Interviewer: The target is DNA-directed RNA polymerase from Acidianus, possibly just one domain of it.

Target sequence: MEISVDTKRKSLEFCFQGSDMHIFIEGDEIRIAEAITYEVAIGEQFAKLQLAIKGGKVYLVTPFGRNEVSNPENLIQGVKQILDGIKESHKELYEEMNKILG

Starting minibinder: GLSLLERVYIMAKDKKFTPKQFLEIVKKIDPKIVKKEPKVLQEAMVAMVNNKPMTKEDFKDLAEATKIAYELYLKANQ

Computed backbone of the complex, before any changes:
Amino acid sequence: MEISVDTKRKSLEFCFQGSDMHIFIEGDEIRIAEAITYEVAIGEQFAKLQLAIKGGKVYLVTPFGRNEVSNPENLIQGVKQILDGIKESHKELYEEMNKILG
Amino acid sequence: GLSLLERVYIMAKDKKFTPKQFLEIVKKIDPKIVKKEPKVLQEAMVAMVNNKPMTKEDFKDLAEATKIAYELYLKANQ
């Protein structure tokens, strides 16, 4: 696990070697992106689909907008399937993310 | 009439419309249409997510559609 700090964004990023998922924390917000979209999105000129979790709400985030999802339960199964690959190696993070996602 | 993207948004409210079908439409959209109404694409994706449970494959299809739509958006701005 690598940890980086971006002082302009005031964020922490967790990068998992051998995983296609990036999880980062920015203030009170947690974002989840697949590695493929991470490589495209670093420059802000590239598309990525992210889920953002803040204040008990879930948002769908793309270069085209940030919208609250009114039925976030519809996303929980897909997100959990993505997280399952890191579950045993990063149990504490996985458990914290599951509490937030419900 | 309704624009192409407005028709896609209406389809996204249909419980039978899938992220895979959305991806196939996005692959064929004229870049100028994406530049004109990019937020309608976002709203269509949100409508699909709100309308039915999303599997891991559905999420991946939406992510691919987002990537292609943004590439088209950038192309239209060249």
């Amino acid at each position: 696990m690598e940890i980086s700090v971006d002082t302009k964004r005031k964020s922490l990023e967790f990068c998992f070697q051998g995983s296609d998922m990036h999880i980062f924390i920015e203030g009170d917000e947690i974002r989840i992106a697949e590695a493929i979209t991470y490589e495209v999105a670093i420059g802000e000129q590239f598309a990525k689909l992210q889920l953002a979790i803040k204040g008990g709400k879930v948002y769908l985030v793309t270069p085209f907008g940030r919208n609250e999802v009114s039925n976030p339960e519809n996303l929980i199964q897909g997100v959990k399937q993505i997280l399952d690959g890191i579950k045993e190696s990063h149990k504490e993070l996985y458990e914290e993310m599951n509490k937030i996602l419900g | 009439g309704l624009s192409l993207l407005e028709r896609v948004y209406i389809m996204a409210k249909d419980k039978k419309f899938t992220p895979k079908q959305f991806l196939e439409i996005v692959k064929k959209i004229d870049p100028k249409i994406v530049k004109k109404e990019p937020k309608v694409l976002q709203e269509a994706m949100v409508a699909m997510v709100n309308n039915k449970p999303m599997t891991k494959e559905d999420f991946k299809d939406l992510a691919e559609a987002t990537k292609i739509a943004y590439e088209l958006y950038l192309k239209a701005n060249q």

Designer: Every structure and binding outcome here comes from computation, with nothing measured.

Interviewer: The first step is Y73F on the binder. What happens?

Designer: Predicted binding is essentially unchanged. Either ring rests against target F64, so the hydroxyl seems dispensable. Elsewhere, binder K60 gains a salt bridge to target D20 without evident benefit. We keep Y73.

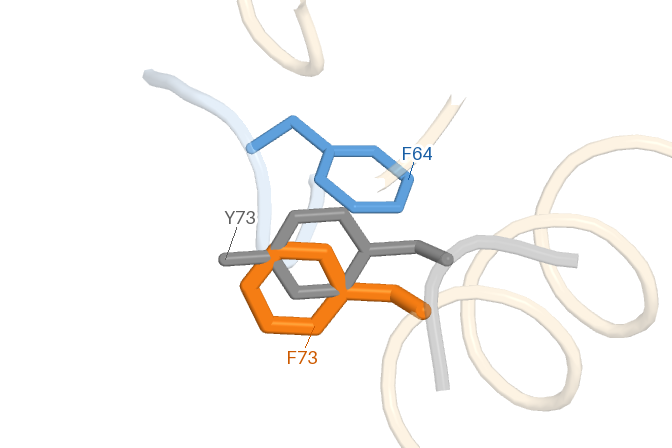
Y73F beside target F64, with the old side chain gray, the new one orange and target residues blue. These views use one predicted model apiece and draw its polar contacts as dashes; some don't hold up in repeat predictions, and the text doesn't count them.

Interviewer: What about Q42N+N50D?

Designer: The pair is expected to hurt. The shorter N42 keeps its hydrogen bonds to target T62 and N67 but loses those to the backbone of L60 and G65. D50 loses bonds to target S70's side chain and N74's backbone. Either loss could be responsible, and neither mutation stays.

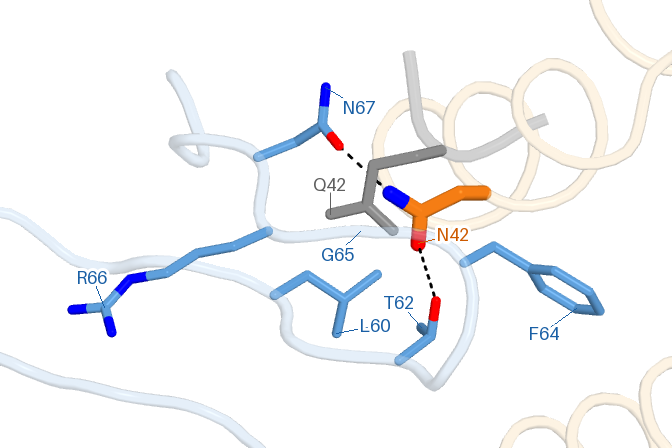
Q42N with target L60, T62, G65 and N67.

Interviewer: And T66S+Y70A?

Designer: Together they are predicted to be tolerated. S66 trades packing on target T62 for a hydrogen bond to K48's backbone. A70 still touches target P63 but gives up F46 and F64. The new bond may offset the lost ring, but with no net gain we keep the starting design.

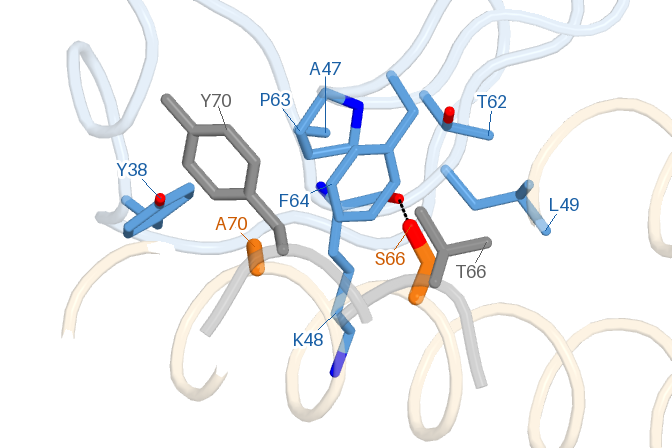
T66S+Y70A near target K48, T62, P63 and F64.

Interviewer: How does T55L fare?

Designer: It comes out far behind in the prediction, with no reliable placement on the target. T55 lies in a binder loop and only grazes target G78, so contacts don't explain this. Threonine may help cap the following helix, which leucine cannot do.

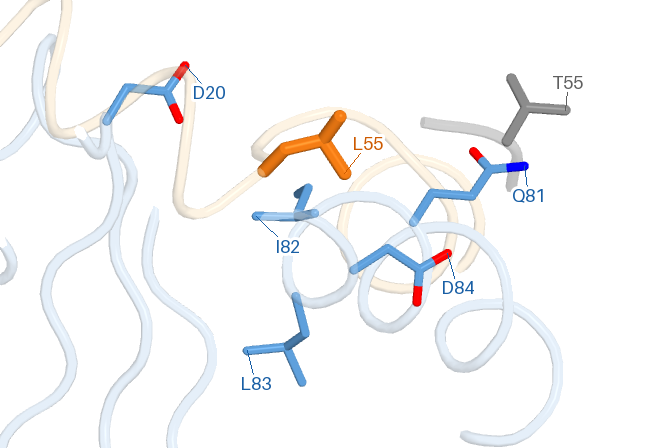
T55L overlaid on the earlier pose, near target D20, Q81 and I82.

Interviewer: What does A63I do?

Designer: It is predicted to be severely damaging, leaving the binding position uncertain. A63, in the binder's fifth helix, packs against target L49. Isoleucine is also hydrophobic, but its branched bulk may not fit there.

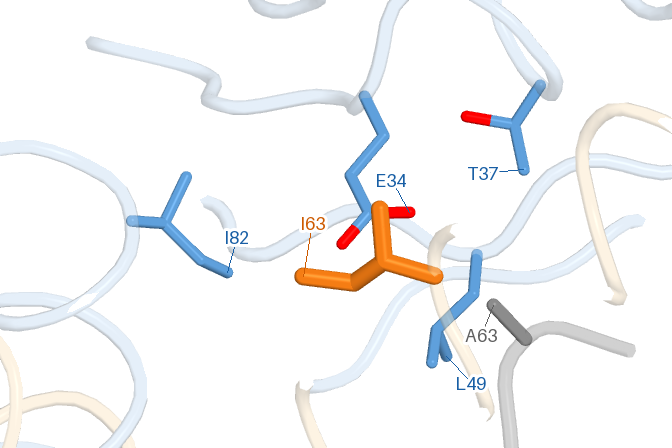
A63I overlaid on the earlier pose, with target E34, T37 and L49.

Interviewer: Next is V49T+Y73A.

Designer: The modelled interaction gets much weaker, and no dependable complex emerges. Binder V49 ordinarily meets target V69 and L75, while Y73 covers F64. Adding a hydroxyl to one greasy contact and removing a ring from another could each be costly; we can't separate them.

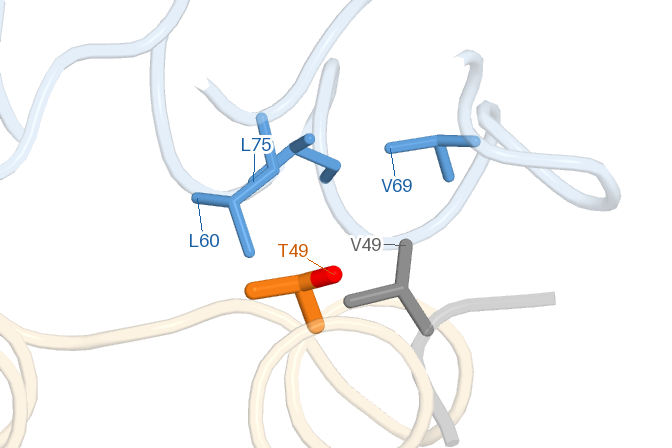
V49T with target L60, V69 and L75.

Interviewer: What about Q42H?

Designer: Predicted binding is improved. In the fourth helix, H42 retains hydrogen bonds to target T62 and N67 and packing on T62, F64 and G65. It adds contact with V61 and bonds to R66's backbone instead of L60's and G65's. A flat ring with polar nitrogens plausibly suits this mixed surface, though a few packing contacts elsewhere also change. This becomes the best design so far.

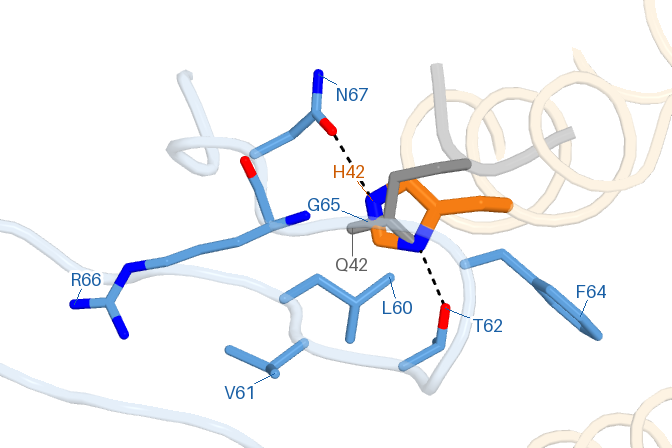
Q42H among target V61, T62, F64, G65, R66 and N67.

Interviewer: And adding E43Q+A69T?

Designer: That comes out ahead in the prediction. Binder E43 has no consistent partner, whereas Q43 hydrogen-bonds to target N67. T69 touches target F64, as alanine does. The new bond is a possible cause, but this step alone can't assign credit. Both mutations carry forward.

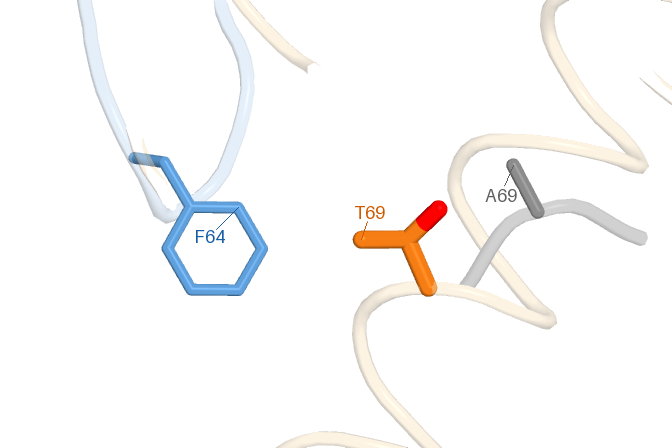
A69T beside target F64.

Interviewer: How about T66V?

Designer: It is expected to hurt badly. Binder T66 now packs against target K48, L49 and T62; valine keeps the last two and swaps K48 for P63. The side chains have similar shapes, so the hydroxyl may be what matters, consistent with serine being tolerated in the earlier pair.

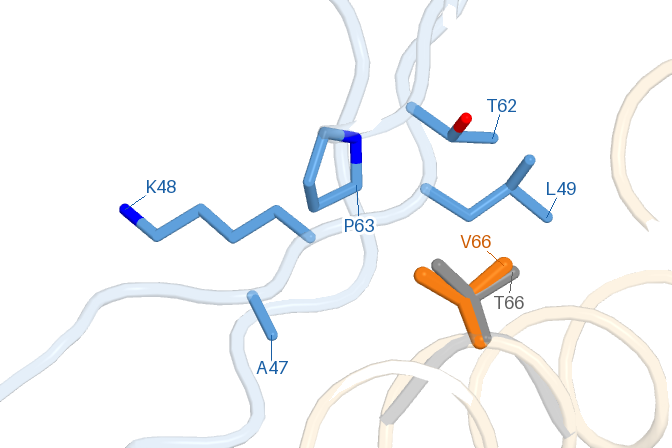
T66V, with the old binder overlaid on the new pose, near target K48, L49, T62 and P63.

Interviewer: What happens with A63S?

Designer: Predicted binding is sharply reduced, with no trustworthy pose. Serine is small, so bulk can't be the whole story at this position. Its hydroxyl may sit poorly against target L49, and, like isoleucine, it favors helices less than alanine does.

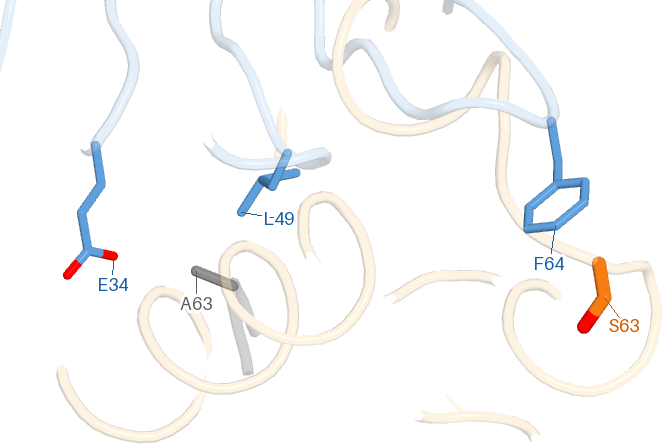
A63S overlaid on the earlier pose, with target E34, L49 and F64.

Interviewer: And T69A, restoring the original residue?

Designer: The modelled interaction gets stronger, giving a new best design so far. Both residues touch target F64, but the binder shifts, perhaps settling better with alanine. This also isolates E43Q: it is now the only difference from the Q42H design, so it earns credit for the predicted gain over that design.

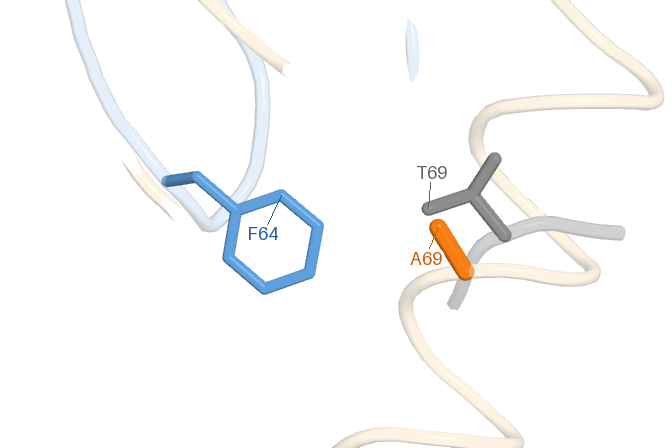
T69A next to target F64.

Interviewer: What does N50K+A69L do?

Designer: It comes out behind in the prediction. Binder N50 packs on target V69 and hydrogen-bonds to S70's side chain and backbone; K50 holds none of these. L69 loses target F64, the binder moves, and H42 loses its bond to target R66. Either mutation could drive that movement.

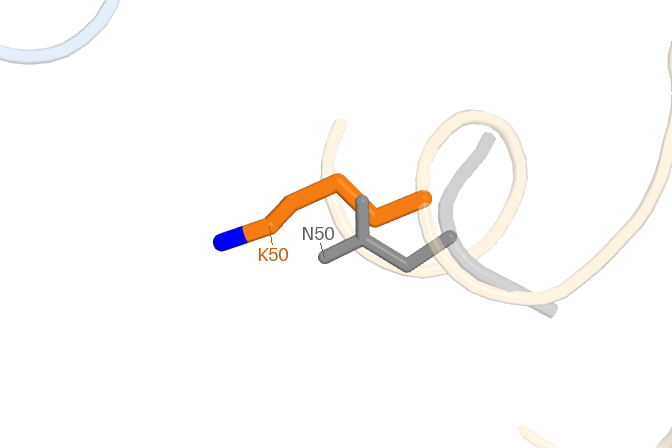
N50K, with the old binder overlaid on the new pose and no target residue near enough to draw.

Interviewer: How does A63Q fare?

Designer: Predicted binding is reduced, although glutamine keeps the packing on target L49 and adds hydrogen bonds to its backbone and to T37. Meanwhile, binder Y70 loses target K48. Flexible, helix-friendly glutamine may be easier to accommodate than isoleucine or serine, but its extra bonds don't make it preferable to alanine.

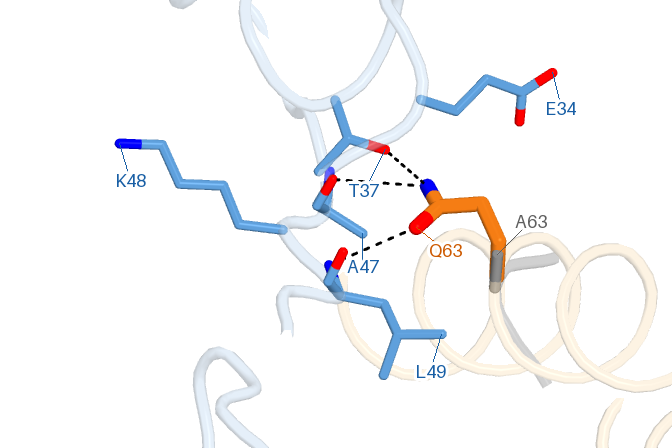
A63Q with target E34, T37, K48 and L49.

Interviewer: Next is L62K+Y70F.

Designer: That is predicted to be very damaging, and the binder finds no convincing position. L62 only brushes target L49, while Y70 lies against K48, P63 and F64. Since an earlier design tolerates losing the whole Y70 ring alongside T66S, I suspect lysine disturbs the binder's own packing, but neither mutation is isolated.

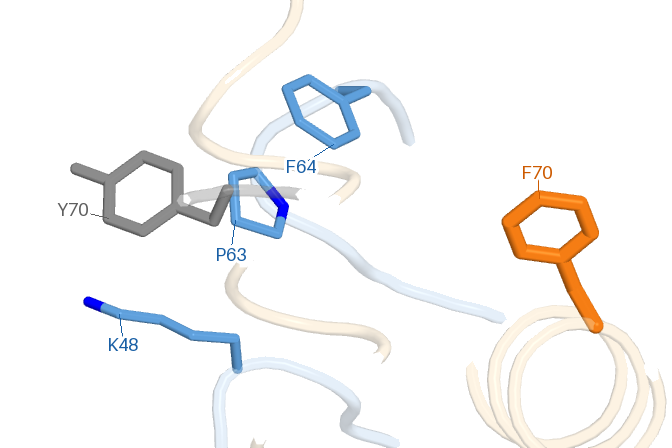
Y70F overlaid on the earlier pose, with target K48, P63 and F64.

Interviewer: What about A69L alone?

Designer: The modelled interaction gets weaker. Leucine touches target F64 here, but binder K60 loses its hydrogen bond to target S19. With both threonine and leucine trailing alanine, a small side chain probably lets this helix sit best.

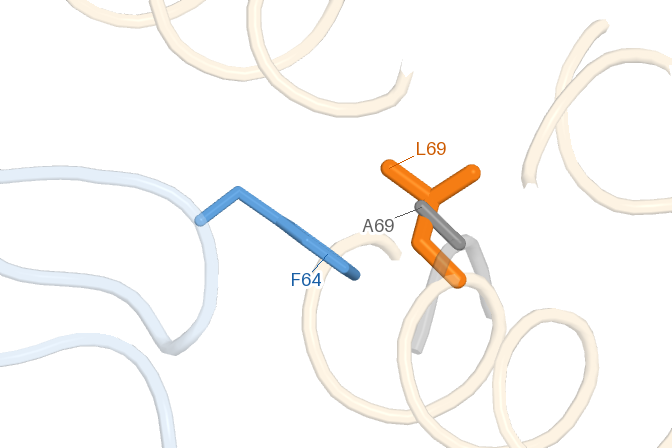
A69L beside target F64.

Interviewer: And V34I?

Designer: Predicted binding stays about the same. This position in the binder's third helix skims target F64 with either residue, so the added carbon appears to contribute little. V34 stays.

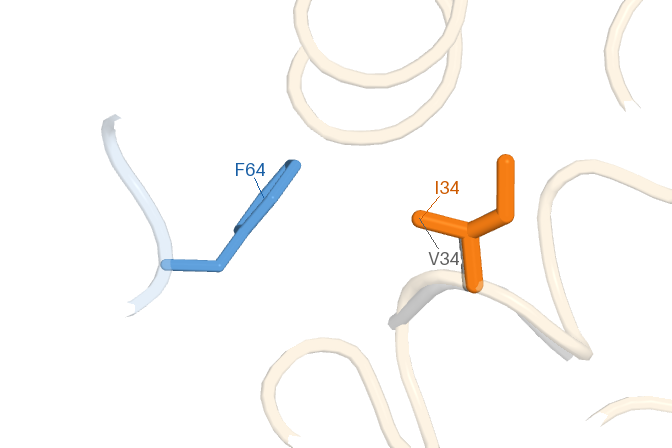
V34I near target F64.

Interviewer: What happens with M45E+V49I?

Designer: The pair comes out far behind in the prediction, without a credible pose. Binder M45 lightly touches target L60 and T62, and V49 packs against L60 and V69. A charge beside this hydrophobic patch could be costly, as could crowding from isoleucine.

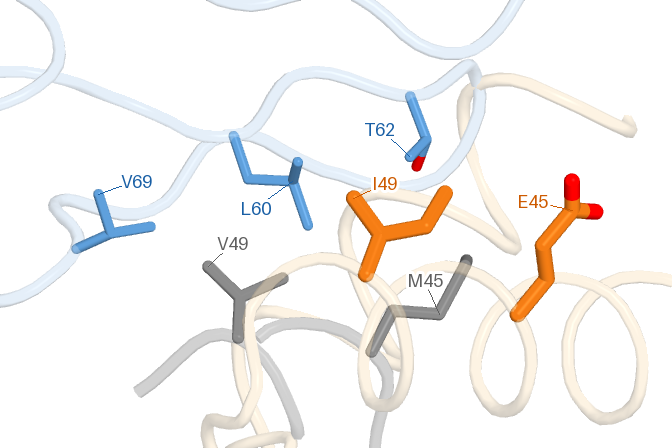
M45E+V49I overlaid on the earlier pose, with target L60, T62 and V69.

Interviewer: How about M45V?

Designer: It is expected to hurt greatly. Valine packs on target L60, and binder F59 gains target L51, but binder K56 and K60 lose target Q17 and S19. Methionine's long, uncharged side chain may support the arrangement of the binder's helices in a way that neither valine nor glutamate can.

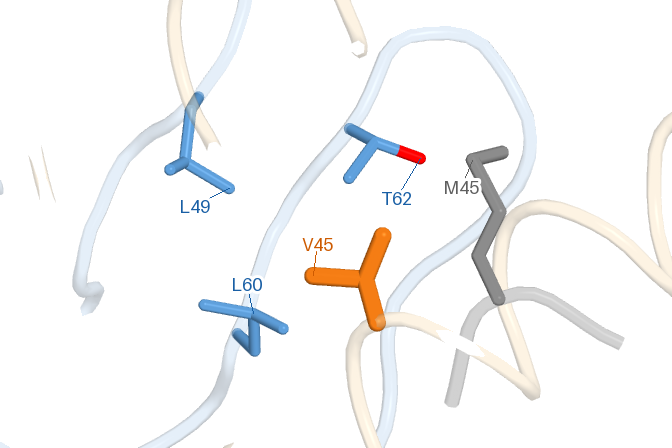
M45V with target L49, L60 and T62.

Interviewer: Which design is best overall?

Designer: The one carrying Q42H+E43Q, which comes out far ahead of the start, with a confidently predicted interface.

Final sequence: GLSLLERVYIMAKDKKFTPKQFLEIVKKIDPKIVKKEPKVLHQAMVAMVNNKPMTKEDFKDLAEATKIAYELYLKANQ

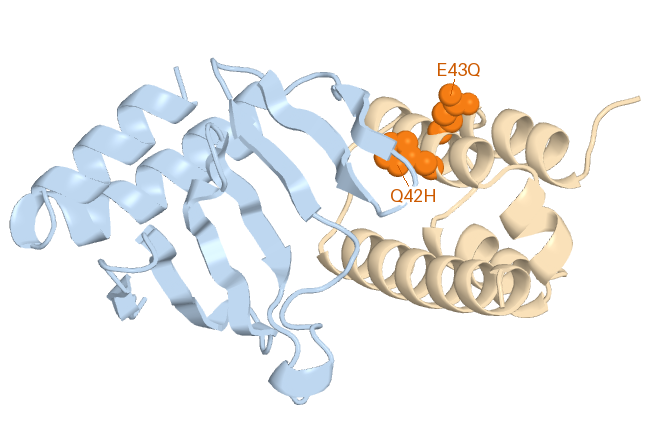
The final complex, with the target pale blue, the binder pale orange and side chains that differ from the start as orange spheres.

Interviewer: So what does this target want from a binder?

Designer: The predictions favor two helices pairing close hydrophobic contact with well-placed polar groups. On the fourth helix, H42 bonds to target T62, R66 and N67, V46 and V49 cover target L60, and N50 bonds to target S70. Glutamine is preferred to glutamate at binder position 43, though its bond to N67 doesn't persist in the final model, leaving the reason uncertain.

On the fifth helix, they favor alanine at 63 against target L49, alanine at 69 against target F64, and a small hydroxyl-bearing residue at 66. Binder P38, Y70 and Y73 also surround F64, with phenylalanine acceptable at 73, while K56 and K60 reach target Q17 and S19.

They argue against enlarging either alanine, putting valine at 66, or replacing M45 and T55 just because they make little contact. Changes at binder positions 49, 50 and 62 also call for caution, although that evidence comes only from paired mutations.